Mutating a nanobody against the phosphocarrier protein HPr

The starting design was a nanobody of 120 residues, modelled against a patch of helices and neighbouring loops on the phosphocarrier protein HPr. All structures here were predicted, and computation alone decided whether a mutation helped binding, hurt it or left it unchanged.

Target sequence: MKELTVEITNESGLHARPATAFTQLAAKFASKVTIAANGKTADAKSILTVLTLGATKGTSVTLTADGADEDDALVALSEFLTTNHD

Starting nanobody: QGQLVESGGGLVQPGGSLRLSCADAGSIDDIIYMGWYRQAPGKERELVARIYDVDFTVYADFVKGRFTISRDNAKSTLYLQMNSLKPEDTAMYYCAKRVPRTGSPGTQYWGQGTRVTVSA

Computed backbone of the complex, before any changes:
Amino acid sequence: MKELTVEITNESGLHARPATAFTQLAAKFASKVTIAANGKTADAKSILTVLTLGATKGTSVTLTADGADEDDALVALSEFLTTNHD
Amino acid sequence: QGQLVESGGGLVQPGGSLRLSCADAGSIDDIIYMGWYRQAPGKERELVARIYDVDFTVYADFVKGRFTISRDNAKSTLYLQMNSLKPEDTAMYYCAKRVPRTGSPGTQYWGQGTRVTVSA
């Protein structure tokens, strides 16, 4: 299990479209992945729970991955949150 | 499986353009990402650009909008369009892909590289 904390720099944060793409990317990995922000924790593969985070640009988020591909998951998802792709 | 063949390198003047291609002879559809890396003499191999299977791209800071990575899934080919080339872009350019593996970290496959030389 590994953990990584990053600040969201993507302009749209984790709202509708970015949240959909985020969960699609997370689903590529077999590891269990959670994302915590604003005092809430969500399954990174579940769009409904990711949307509840209220995560916007500038929000500090903590990614936790547990599995054989946990490093791959953390690299990919942290790059997603820190790259502007809108 | 996982055989990558680069092409498109060559000698070009500063300010010129090249388009690198990477054919994936293994035709593996299940990937985490594909990418381009480069290694100049005396330096460590460094990321140039990466594209994930969800059309999400990442570029190294030194690219500064000059290069564009793209992938044609129908042809199983990865591209790097390189514009406004500078002498410091001179390097061996490698194609890579990372393939998921059950119960273990993904496996990274590398091509043999294509040489790019930017010189007056």

Residues are numbered sequentially along each chain, without an antibody numbering scheme. Much of the interface came from the nanobody's second binding loop, CDR2. Its Arg50 formed a salt bridge with target Glu79, its Tyr52 hydrogen bonded to the same glutamate, and its Val58 rested against it. Binder Asp53 paired with target Lys28, while binder Val54 and Phe56 lay against target Leu25 and its surroundings. From CDR1, Ile32 touched target Phe29. From CDR3, Arg98 and the backbone of Gly106 held target Asp72.

The first mutant combined Y52R and D53E in CDR2 and was far less likely to bind, by the model. Tyr52 had touched target Leu25 and Ala76 besides bonding to Glu79, and Asp53 had formed a salt bridge with target Lys28. The new charges looked complementary to those partners, but the mutant could not be placed reliably, so neither mutation could be singled out. The starting design remained the baseline, the best design so far and the parent of the next mutant.

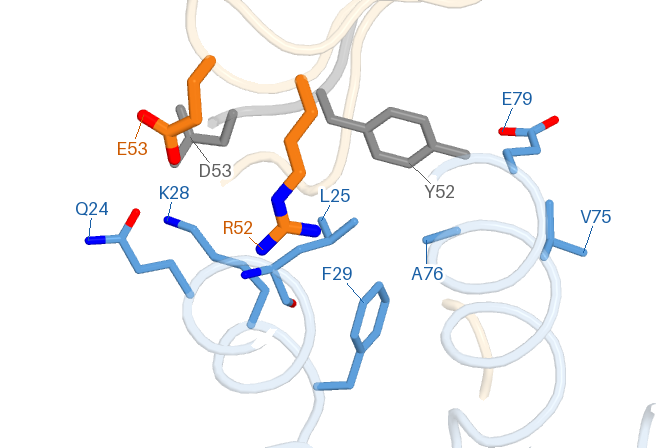
Y52R and D53E laid onto the earlier pose near target Leu25, Lys28, Ala76 and Glu79, with old side chains gray, new ones orange and target residues blue. These views use one predicted model apiece and draw its polar contacts as dashes; the discussion ignores those that don't recur across predictions.

I32H in CDR1, together with P100L in CDR3, gave a better predicted binder. His32 lay against target Phe29, as the isoleucine had. Pro100 had made no lasting contact, whereas Leu100 reached target Phe29 and Asp72. Elsewhere, binder Tyr52 lost touch with target Leu25, and binder Val54 with target Gln24. A leucine against an aromatic ring was a plausible source of the gain, although the mutations were not tested apart. Both entered the baseline.

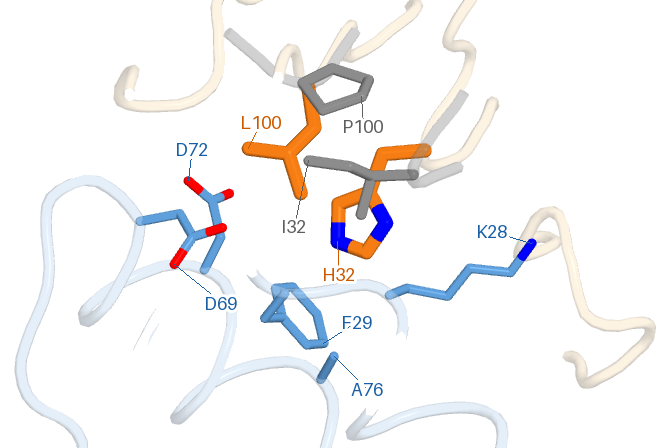
I32H and P100L beside target Lys28, Phe29 and Asp72.

H32L changed the same CDR1 position again, and the mutant was more likely to bind, by the model. Leu32 kept the contact with target Phe29 and added Lys28. Binder Asp53 and Leu100 also settled against that lysine, and binder Val54 regained target Gln24. Lysine has a long hydrocarbon stem beneath its charge, so Lys28 and Phe29 probably offered a greasy surface better suited to leucine than to the more polar histidine. Leu32 was carried forward.

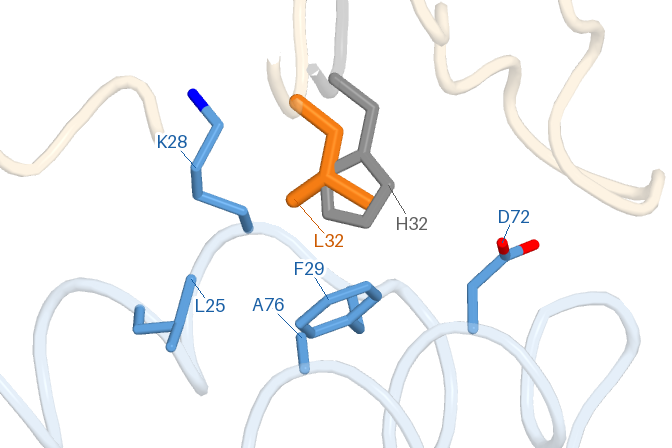
H32L with target Leu25, Lys28 and Phe29.

D53Q, in CDR2, produced a poorer predicted binder. Asp53 had both leaned on target Lys28 and formed a salt bridge with it, while the neutral Gln53 offered only a hydrogen bond. Binder Val54 picked up target Ala21, but binder Arg98 lost its close packing with target Asp72. Giving up the charge pair was the likeliest cost, and the baseline kept its aspartate.

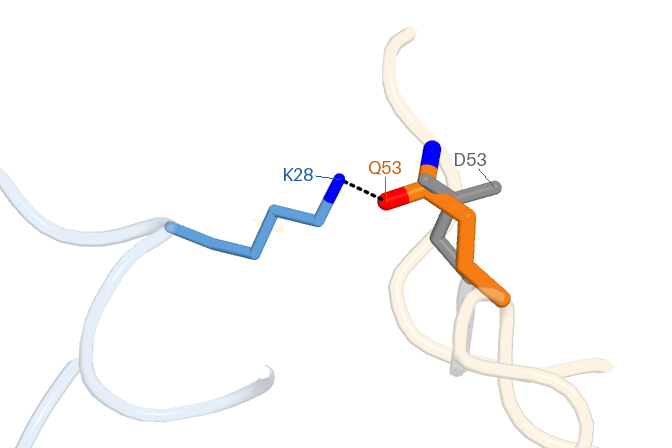
D53Q next to target Lys28.

Pairing Y52M in CDR2 with S104Y in CDR3 made the nanobody less likely to bind, by the model. Met52 still touched target Ala76 but had no hydroxyl to bond with Glu79. Tyr104, like the serine before it, only grazed target Ala68 and Asp69, and binder Arg98 no longer packed against target Asp72. The missing hydrogen bond was a reasonable suspect, though the effects of the two mutations could not be separated. Neither was kept.

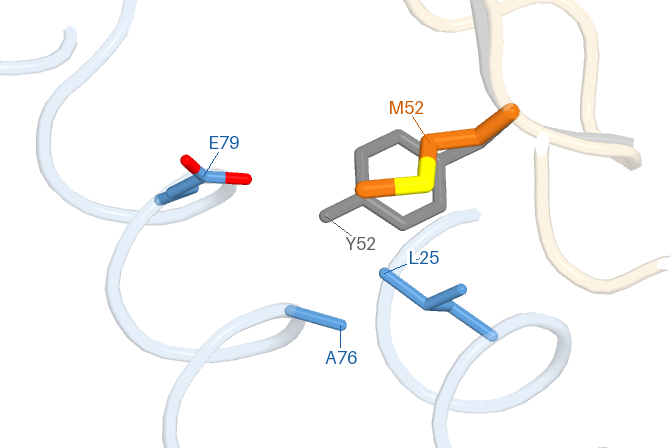
Y52M among target Leu25, Ala76 and Glu79.

With L100R in CDR3, the design became a poorer predicted binder. Leu100 had nestled against target Lys28, Phe29 and Asp72. Arg100 stayed on Phe29, hydrogen bonded to the backbone of Lys28 and formed a salt bridge with target Asp69, but the whole nanobody shifted. Binder Tyr33 now bonded to target Glu79 and binder Arg50 to target Thr83, while binder Tyr52 lost target Ala76 and Glu79, and binder Val54 lost target Leu25. The attractive new bonds apparently did not repay the disturbance to CDR2, so Leu100 stayed.

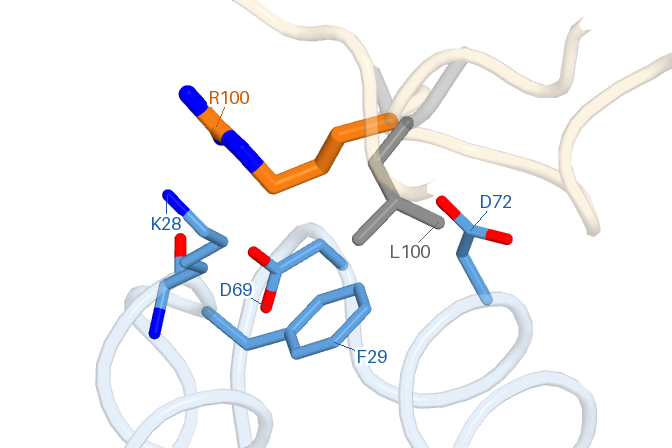
L100R near target Lys28, Phe29, Asp69 and Asp72, with the old binder laid onto the new pose.

The CDR3 mutant S104M was about as likely to bind as the baseline, by the model. Methionine skimmed target Ala68 and Asp69 just as serine had. At this edge of the interface, a longer and greasier side chain seemed to find nothing more to hold. The baseline retained Ser104.

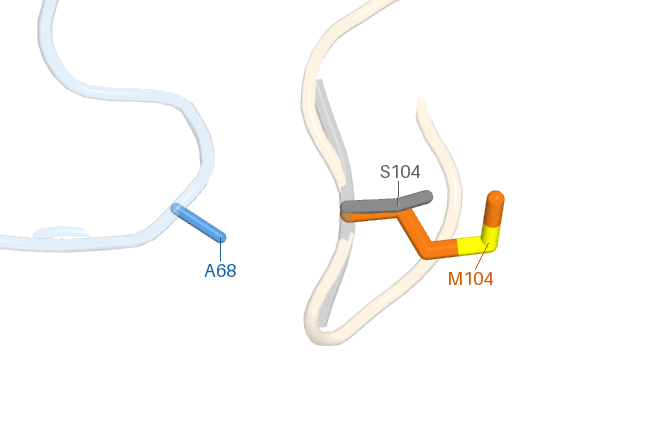
S104M beside target Ala68.

F56I, in CDR2, yielded a poorer predicted binder. The ring of Phe56 had spanned target Leu25, Glu79, Phe80, Thr83 and His85, whereas Ile56 reached only Leu25. Isoleucine is also hydrophobic, but its shorter, branched shape evidently could not cover the same surface as a broad, flat ring. The mutation was dropped.

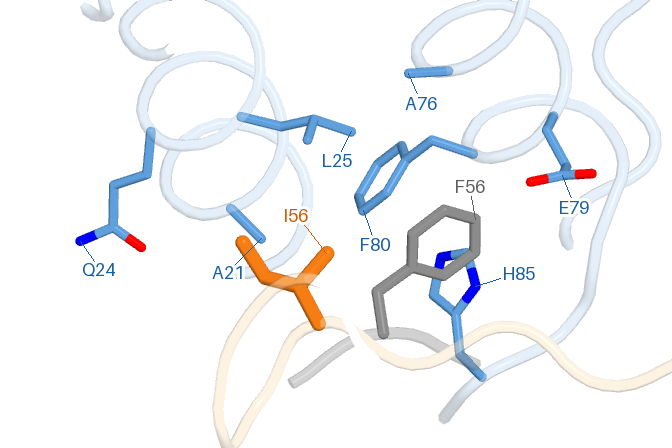
F56I with target Leu25, Glu79, Phe80 and His85.

F56Y added a hydroxyl to that ring and left the nanobody less likely to bind, by the model. Tyr56 kept target Phe80 but otherwise moved to target Arg17, Pro18 and Ala21 as the pose changed. Binder Tyr33 gained a bond to target Glu79 and binder Arg50 one to target Thr83. However, binder Leu32 came off target Phe29, and binder Tyr52 off target Ala76 and Glu79. The original site may have had no room or partner for the hydroxyl. Phe56 remained in place.

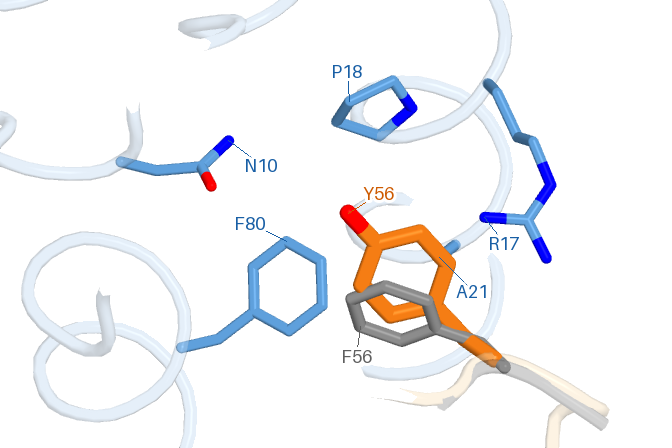
F56Y near target Arg17, Pro18, Ala21 and Phe80, with the old binder laid onto the new pose.

Back in CDR3, S104P made a much poorer predicted binder. Ser104 had only brushed target Ala68 and Asp69, and Pro104 had no consistent contact at all. Binder Arg98 and Leu100 both lost their packing against target Asp72. Since methionine had been tolerated here, the damage probably came through the backbone: proline restricts its angles and removes an amide hydrogen, which could reshape the loop. The baseline was unchanged.

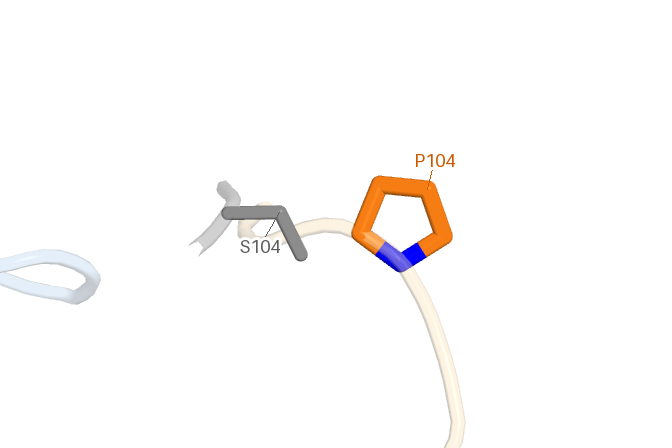
S104P with the old binder laid onto the new pose and no target residue close enough to draw.

The CDR2 mutant Y52N was far less likely to bind, by the model. Tyr52 had rested on target Ala76 and bonded to Glu79, but Asn52 did neither and made only glancing contact with target Leu25. Binder Phe56 also lost Leu25, and binder Arg98 its packing with target Asp72. Asparagine can donate hydrogen bonds, yet it was presumably too short to reach the glutamate or fill the space left by the ring. Tyr52 was retained.

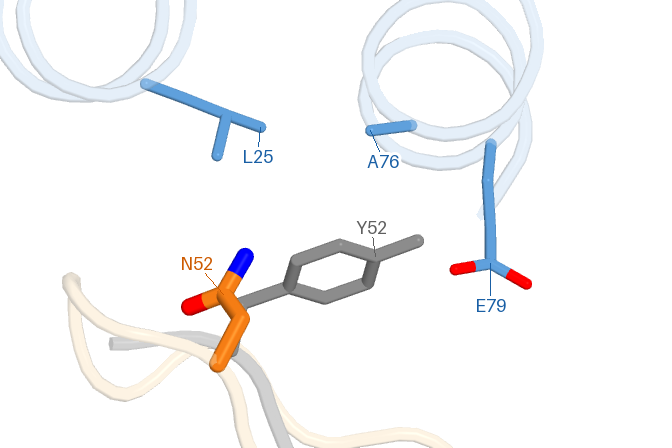
Y52N alongside target Leu25, Ala76 and Glu79.

R98N, in CDR3, resulted in a poorer predicted binder. Arg98 had lain against target Asp72 and formed a salt bridge with it, while Asn98 found no stable partner on the target. This acidic spot appeared to call for the reach and positive charge of arginine, which stayed in the baseline.

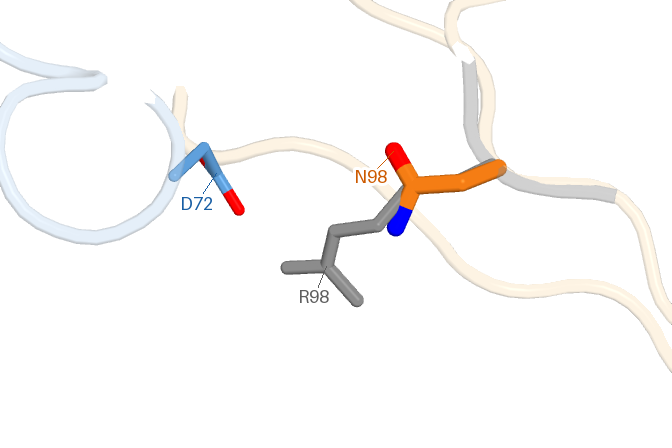
R98N and target Asp72.

R50M, in CDR2, left the design far less likely to bind, by the model. Arg50 had supplied the salt bridge to target Glu79, and with uncharged methionine there, no dependable pose emerged. That suggested the charge pair helped to position the whole nanobody, although there were no new contacts to inspect. The mutation was discarded.

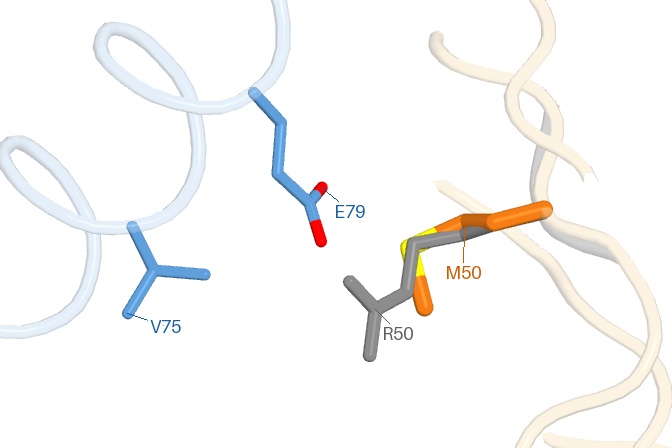
R50M laid onto the earlier pose beside target Val75 and Glu79.

L100W put a large aromatic side chain into CDR3 and gave a much poorer predicted binder. Of the leucine's target partners, Trp100 kept Lys28 and lost Phe29 and Asp72. Binder Leu32 gained target Asp72 and binder Pro105 gained target Ala68, but binder Asp53 stopped packing against Lys28, and binder Val54 left target Gln24 and Leu25. Tryptophan was probably too bulky and rigid for the space that leucine filled. Leu100 was kept.

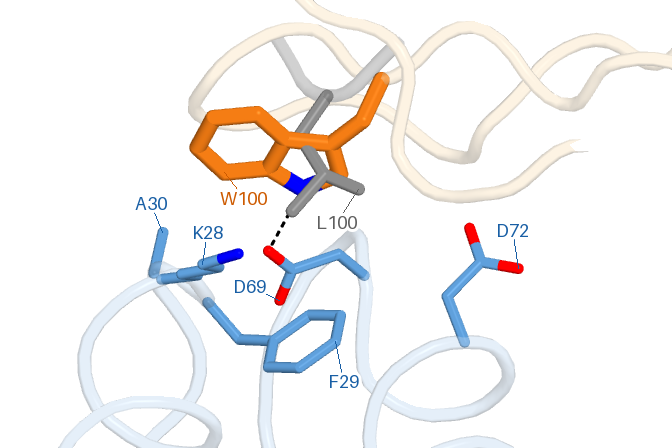
L100W among target Lys28, Phe29, Asp69 and Asp72.

With D55L in CDR2, the nanobody was a better predicted binder. Asp55 had made no sustained contact, whereas Leu55 lay against target Gln24 and Leu25. It took over both from its neighbour Val54, and binder Asp53 lost its packing with target Lys28 while keeping the salt bridge. Leucine may have covered this partly hydrophobic stretch of helix better than valine had, and removing an unpaired charge nearby may also have helped. Leu55 joined the baseline.

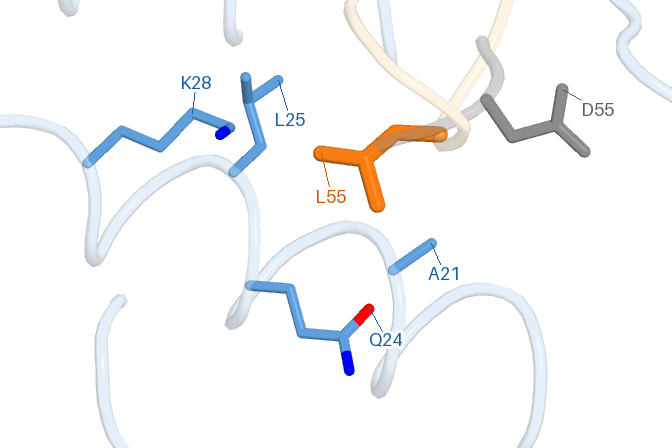
D55L with target Ala21, Gln24, Leu25 and Lys28.

Y52R, made on its own in CDR2, was far less likely to bind, by the model. Arg52 still touched target Ala76 and replaced the tyrosine's hydrogen bond to Glu79 with a salt bridge, while binder Leu100 lost target Asp72. These contacts did not explain so large a drop. One possibility was that another positive charge sat badly beside binder Arg50, which already paired with Glu79. The mutation was not adopted.

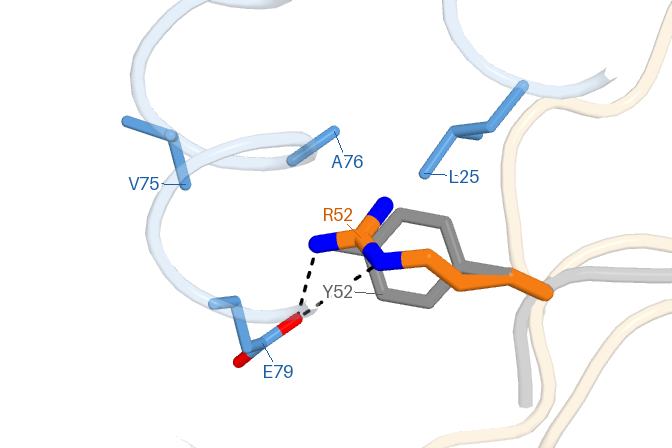
Y52R near target Leu25, Val75, Ala76 and Glu79.

The best design overall carried I32L, D55L and P100L. It was a far better predicted binder than the starting nanobody, and its interface was modelled with confidence.

Final nanobody: QGQLVESGGGLVQPGGSLRLSCADAGSIDDILYMGWYRQAPGKERELVARIYDVLFTVYADFVKGRFTISRDNAKSTLYLQMNSLKPEDTAMYYCAKRVLRTGSPGTQYWGQGTRVTVSA

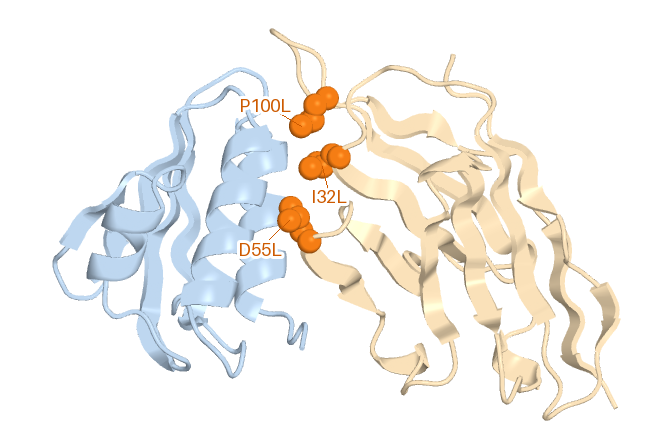
The final complex, with the target pale blue, the binder pale orange and the side chains that differ from the start shown as orange spheres.

Against this face of HPr, the predictions favored a set of polar anchors with hydrophobic packing around them. The anchors were binder Arg50 and Tyr52 on target Glu79, binder Asp53 on target Lys28, and binder Arg98 and the Gly106 backbone on target Asp72. Binder position 56 did best with phenylalanine, whose plain ring stretched from target Leu25 to Phe80 and His85. Leucine was favored at binder positions 32 and 100, around target Phe29, and at position 55, over target Gln24 and Leu25.

The predictions disfavored neutralizing the charged anchors, replacing Tyr52 or Phe56, putting arginine or tryptophan at position 100, and placing proline at position 104. An added salt bridge was no guarantee of better predicted binding. The favored route was to fit medium-sized hydrophobic side chains against the target's exposed nonpolar surface while leaving the existing anchors in place.